# Shaping a minibinder for a DUF952 protein

The target is a DUF952 domain-containing protein from Pentapetalae.

Target sequence: MSELVYRISTAKEWEELQSNGSSFGGDLDKSSAFIHLSKLDQVRSTLENFFLNSKEELYLLQIDAKKLGDGLVYEIVDGKNSFPHFYGPSRSFVPLPLDAVTKAEKLTLTDGRFSCSLLD

Starting binder: MSEEERSERDEERVERFFRRNPRLRERFRRFYRLFLRLFRARRRGGQRVDFLQSFFFFLQFVVPSLYREIKRALFQ

The two are predicted to dock like this:
Amino acid sequence: MSELVYRISTAKEWEELQSNGSSFGGDLDKSSAFIHLSKLDQVRSTLENFFLNSKEELYLLQIDAKKLGDGLVYEIVDGKNSFPHFYGPSRSFVPLPLDAVTKAEKLTLTDGRFSCSLLD
Amino acid sequence: MSEEERSERDEERVERFFRRNPRLRERFRRFYRLFLRLFRARRRGGQRVDFLQSFFFFLQFVVPSLYREIKRALFQ
Repeated sequence: MSELVYRISTAKEWEELQSNGSSFGGDLDKSSAFIHLSKLDQVRSTLENFFLNSKEELYLLQIDAKKLGDGLVYEIVDGKNSFPHFYGPSRSFVPLPLDAVTKAEKLTLTDGRFSCSLLD
Repeated sequence: MSEEERSERDEERVERFFRRNPRLRERFRRFYRLFLRLFRARRRGGQRVDFLQSFFFFLQFVVPSLYREIKRALFQ
């Protein structure tokens, strides 16, 4: 089983990804010039810090790390904690490819807690 | 101390750090404005959030290269 990473996506971004075959993500990704991803155990904290007040529906995209190749970099931040980032060559900004997505599940928010089958 | 008072004190602490580090302040200015907008929206939405915890998560997620430098400086 290949390594998995996760993308928290708005419905609009997920529709764009499906329609165009790739997506440059949202405002944060465009501002930083790379695609922000998460390990599975980071998804809830990321949702709480960045998406709790989202007015759009959210999807959790499961991504095959192998399809991202050398562009997938785990940035070590606090000793053993690291976040996956997706870059193009020479740290260029490239879009996330649809063919790397293995599952997409709608997130539901109940009493301040996000859920979908990938998180449970 | 109220959550709002603690948040304001922690925000001033981060602001003071950036005043003492102007090159870093300029490099991070756009991201800090984004962080503040996100944090304040969560507070206006009634969420109980800790300023420093949220700020360090933001750094880890967005600009991990600066995380250790800023964390060390704030806790000296």

Every structure and outcome here is a computed prediction, untested by experiment.

## The binder's helical surfaces

Is Phe57Lys, in binder helix 3, a gain, a loss or neutral for binding? A predicted loss. An aromatic ring gives way to a flexible, positively charged chain, but neither design can be placed reliably on the target, so contacts offer no explanation. The starting design remains the incumbent, the best so far, on which each candidate is built.

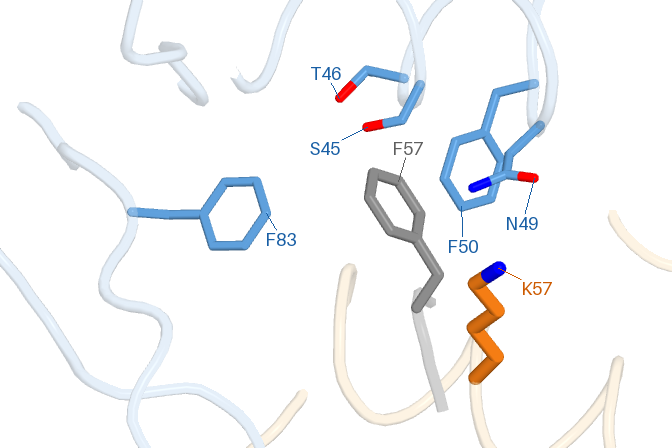
Phe57Lys near target Thr46, Phe50 and Phe83, with the old side chain gray, the new one orange and target residues blue. Each close-up shows one of several predicted models, with close polar atoms joined by dashes; the description keeps to bonds found in a majority of the models.

What do Phe31Tyr and Leu34Glu in helix 2, with Arg68Asp in helix 4, do to the interaction? They are predicted to loosen it. Two hydrophobic positions become more polar and a charge is reversed. The binding mode remains uncertain, and no single substitution can be blamed.

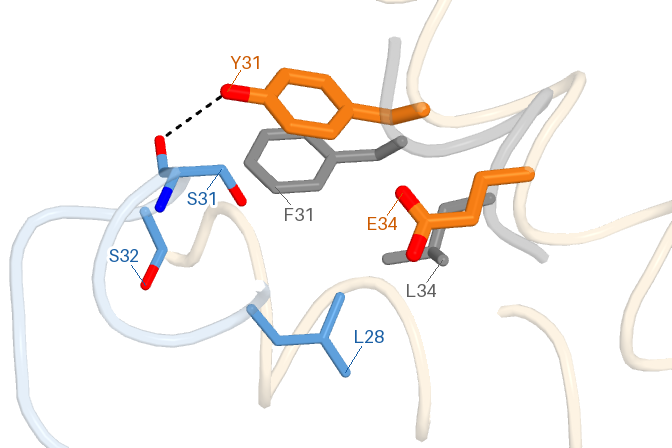
Phe31Tyr and Leu34Glu near target Leu28, Ser31 and Ser32.

How do Arg42Gln in helix 2, plus Gln60Ile and Phe61Leu in helix 3, affect affinity? Computed affinity decreases, and the incumbent stays. This candidate removes a charge, makes a polar position hydrophobic and gives up a ring, with no dependable contacts to separate those effects.

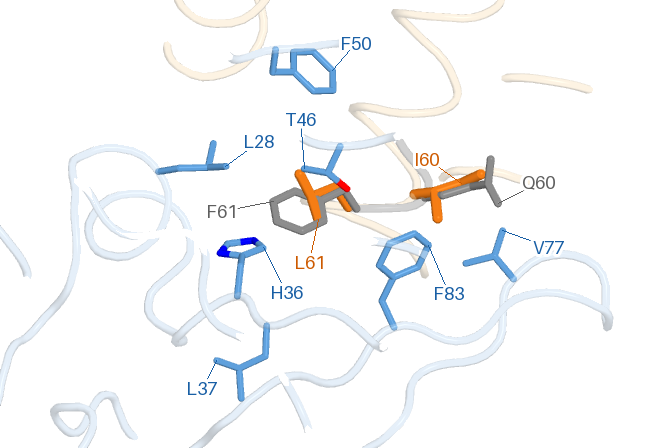
Gln60Ile and Phe61Leu near target Leu28, Phe50, Val77 and Phe83.

Does Val62Ala, at the end of helix 3, count as a gain or a loss? The prediction is neutral. Trimming two methyl groups leaves the binder's placement unresolved, and valine is retained.

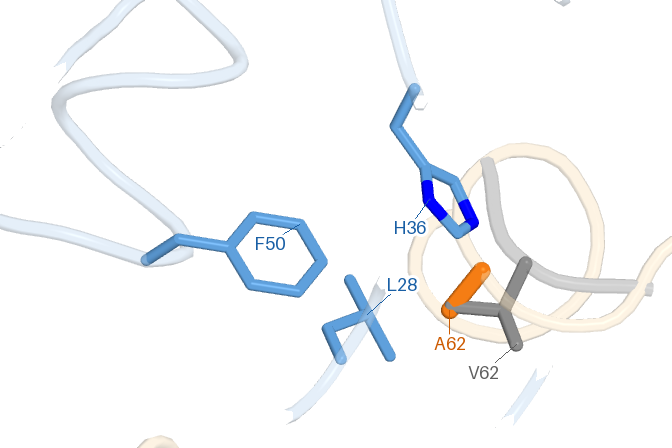
Val62Ala near target Leu28, His36 and Phe50.

What happens to the interaction with Phe75Tyr, late in helix 4? Nothing notable is predicted. The ring acquires a hydroxyl, the binder still has no settled position, and the substitution is set aside.

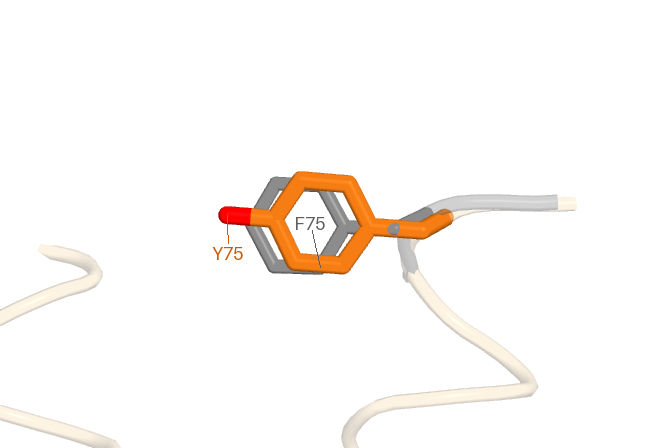
Phe75Tyr, with no target residue close enough to draw.

## Around the end of binder helix 3

What is the effect of Gln60Ala on affinity? Predicted affinity increases, and this candidate becomes the incumbent. The binder now docks in a well-defined way, with Ala60 against target Val77 and Phe83. These hydrophobic strand residues plausibly suit a small methyl group better than a long, polar glutamine. Size may matter too, although the earlier isoleucine came with other substitutions and cannot settle that.

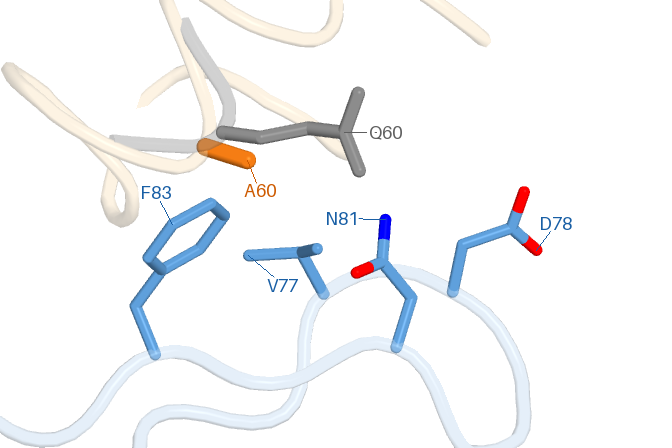
Gln60Ala beside target Val77, Asp78, Asn81 and Phe83.

Are Arg30Phe, Ser54Gly and Phe61Trp together a gain or a loss? A predicted loss, and the docking becomes uncertain again. In the incumbent, Arg30 in helix 2 has no lasting contact, and Ser54 in helix 3 only grazes target Asn49. Phe61, however, nestles among target Leu28, His36, Thr46, Phe50 and Phe83, with a backbone hydrogen bond to His36. A larger ring could crowd this pocket, while glycine could destabilize the helix.

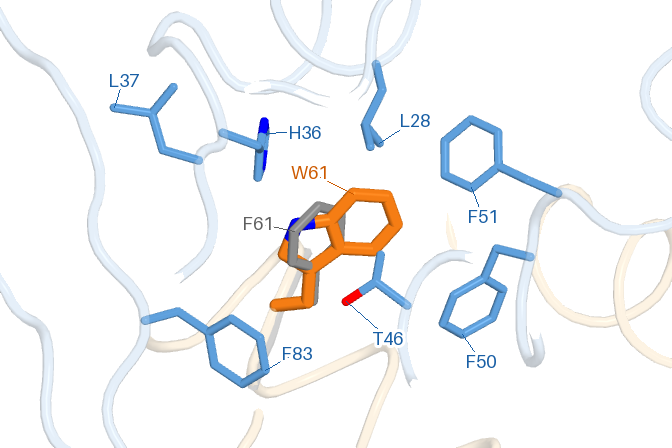
Phe61Trp, one of this candidate's substitutions, among target Leu28, His36, Phe50 and Phe83.

What does Phe61Trp alone do to the interaction? It loosens the modelled interaction. Tryptophan keeps the same neighbors and also reaches target Phe51, while the backbone hydrogen bond moves from target His36 to His85. Elsewhere, binder Arg42 loses its packing against target Glu48, as does binder Val62 against target Phe50. The bigger ring seems to fit at the expense of other contacts, so phenylalanine stays.

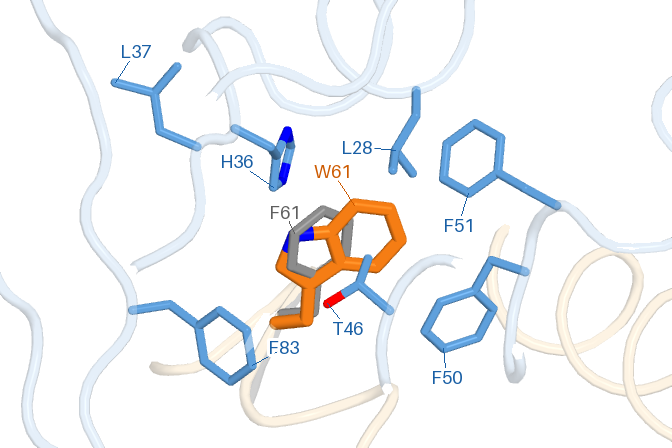
Phe61Trp among target His36, Thr46, Phe50, Phe51 and Phe83.

How does affinity respond to Glu8Ala, Phe17Met and Val62Ala? No discernible change is predicted, and none is kept. The first two lie in helix 1 and make no persistent target contact before or after. Ala62 still touches target Leu28, loses Phe50 and gains a backbone hydrogen bond to His36, just as binder Phe61 loses its own. Binder Ala60 also parts from target Val77, and binder Tyr67 loses a hydrogen bond to target Asp78. The interface appears to absorb this rearrangement.

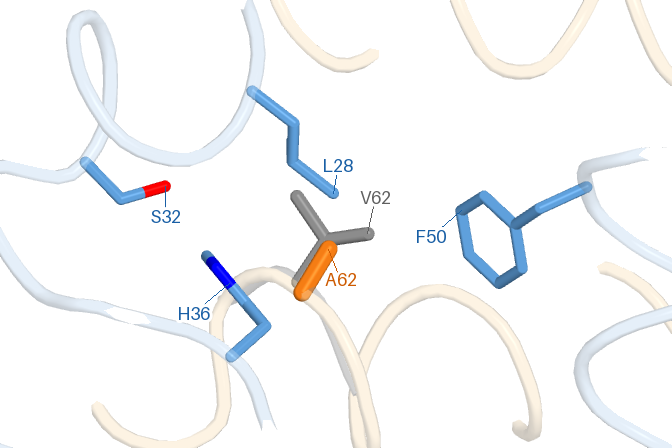
Val62Ala beside target Leu28, Ser32, His36 and Phe50.

## The flanks, on binder helices 2 and 4

Is Pro64Asn a gain, a loss or neutral? A large predicted loss. Pro64 begins helix 4 and rests against target Glu75 and His85, whereas the asparagine candidate has no reliable placement. Proline's ring probably supplies both a compact packing surface and a restrained backbone where the helix starts.

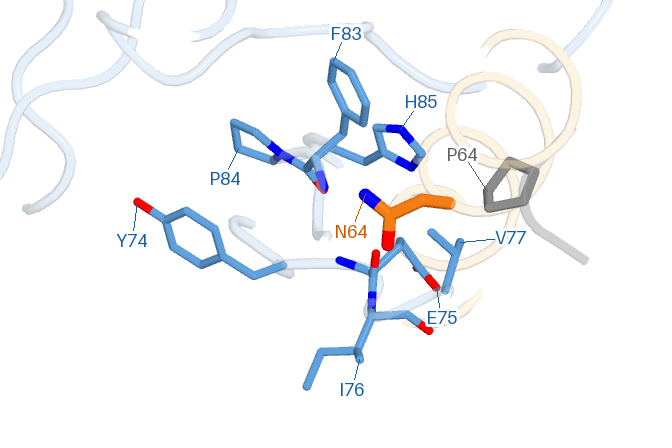
Pro64Asn overlaid on the incumbent's pose, near target Glu75, Val77 and His85.

What does Arg42Met do to the interaction? It is predicted to loosen it greatly. From helix 2, Arg42 lies against target Glu48 and Asn49 and hydrogen-bonds to the latter. With methionine, the docking is no longer well defined. Methionine is also long and flexible, which suggests that arginine's charged, hydrogen-bonding tip is what suits this polar patch.

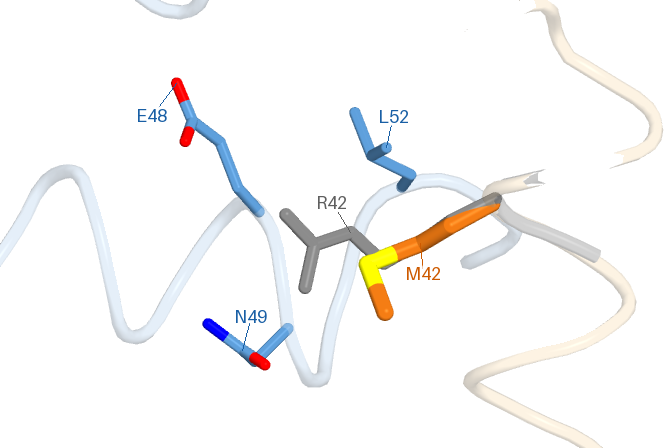
Arg42Met overlaid on the incumbent's pose, near target Glu48, Asn49 and Leu52.

How do Glu26Arg and Leu38Ala in helix 2, with Val63Ser in the loop before helix 4, affect affinity? Computed affinity rises sharply, and all three enter the incumbent. Positions 26 and 63 have no consistent target contact in either design. Where Leu38 touches target Phe50, Ala38 meets Asn49 and Leu52.

Nearby, binder Arg30 and Phe31 now reach target Asp27, with Arg30 forming a salt bridge. Binder Arg42 gives up its packing against target Asn49, and binder Phe57 leaves both Asn49 and Phe50. A smaller residue at 38 may let helix 2 settle differently, but the credit belongs to the set.

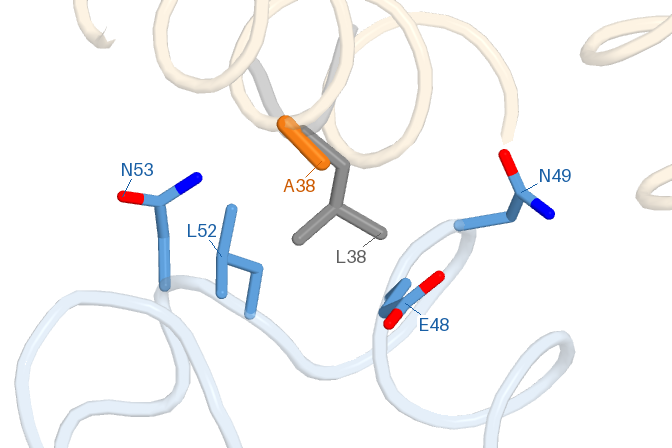
Leu38Ala near target Asn49, Leu52 and Asn53, with the old binder overlaid on the new pose.

Do Arg30Phe, Arg42Gln and Phe57Ala add up to a gain or a loss? A large predicted loss, leaving no trustworthy binding mode. In the incumbent, Arg30 and Arg42 form salt bridges with target Asp27 and Glu48 respectively, while Phe57 contacts target Gln42, Ser45, Thr46 and Phe83. Losing both charge pairs is a plausible cause, though this candidate cannot apportion the damage.

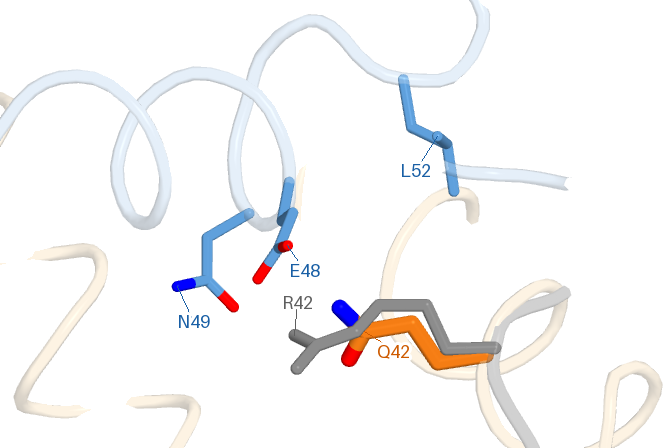
Arg42Gln overlaid on the incumbent's pose, near target Glu48, Asn49 and Leu52.

What becomes of the interaction with Pro64Gln? It is expected to loosen considerably. Proline now sits against target Val77 and His85, and glutamine leaves the binder's position in doubt. Two amides of different lengths have fared alike, supporting the idea that the rigid ring matters.

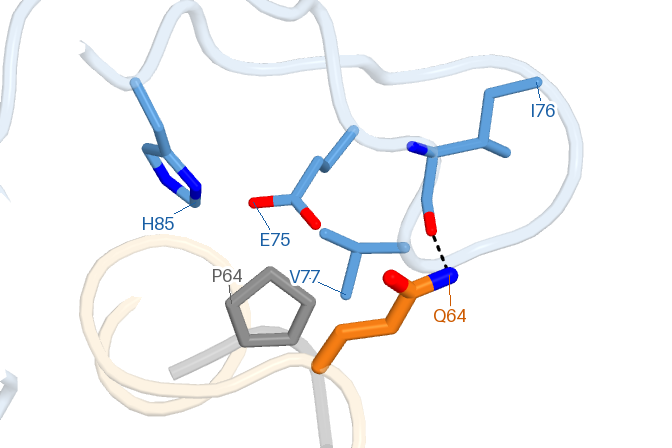
Pro64Gln near target Glu75, Ile76, Val77 and His85.

## Binder helix 3 beside target Phe83

How does Ala60Asp affect affinity? Predicted affinity falls steeply, so alanine stays. Aspartate still touches target Val77 and Phe83, but pressing a carboxylate against nonpolar groups probably strips away water without compensation. Other contacts shift as well: binder Phe57 trades target Gln42 for Asn49, binder Pro64 regains target Glu75, and binder Arg37 and Ala38 lose packing against target Asn53 and Leu52 respectively.

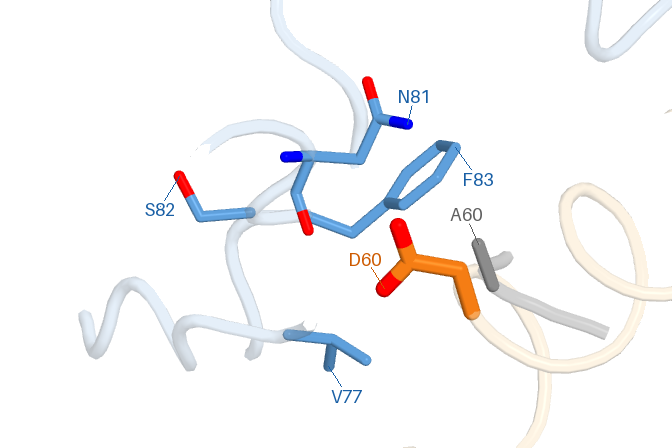
Ala60Asp beside target Val77, Asn81, Ser82 and Phe83.

Is Phe57Ala on its own a gain, a loss or neutral? A predicted gain, and it joins the incumbent. Phenylalanine lies against target Gln42, Ser45, Thr46 and Phe83, whereas alanine merely brushes Ser45 and Asn49. The bulky ring may be an awkward fit on this mostly polar surface. Lysine did worse than phenylalanine in the starting design, so small size seems more useful than polarity. This also points to one or both arginine substitutions as the trouble in the earlier candidate containing Phe57Ala.

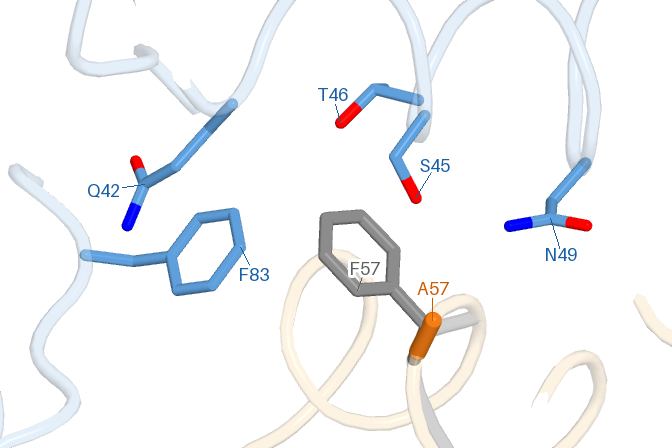
Phe57Ala near target Gln42, Ser45, Thr46, Asn49 and Phe83.

## The whole interface

The best design overall carries Glu26Arg, Leu38Ala, Phe57Ala, Gln60Ala and Val63Ser. It is modelled with a confident interface and is predicted to bind far better than the start.

Final binder: MSEEERSERDEERVERFFRRNPRLRRRFRRFYRLFLRAFRARRRGGQRVDFLQSFFAFLAFVSPSLYREIKRALFQ

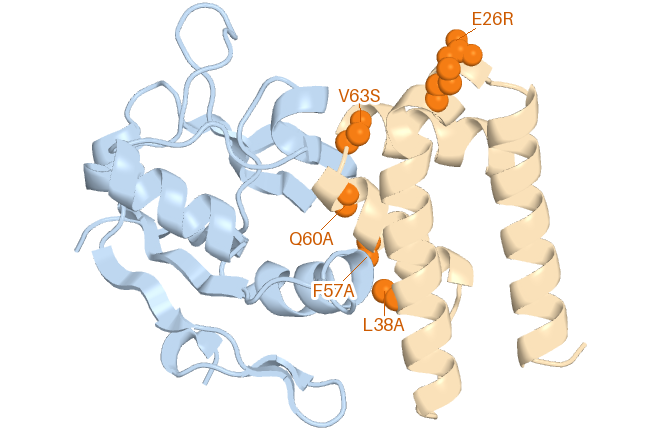
The final complex, with the target pale blue, the binder pale orange and side chains that differ from the start as orange spheres.

The predictions favor a hydrophobic center, with binder Phe61 in the pocket around target Leu28, Phe50 and Phe83, and binder Phe31, Leu34, Phe58 and Val62 also gathered on Phe50. Position 62 tolerates alanine. Beside this center they favor small side chains: alanine at 57 and 60, and possibly at 38, which was never changed alone.

At the edges, the favored design pairs binder Arg30, Arg42 and Lys71 with target Asp27, Glu48 and Asp78 respectively, though the Arg30 contact is no longer a salt bridge and Lys71 was never varied. It also keeps a rigid Pro64 against target Val77 and His85. The predictions argue against tryptophan at 61, a negative charge at 60, lysine at 57, an amide in place of Pro64 and the loss of Arg42's charged tip.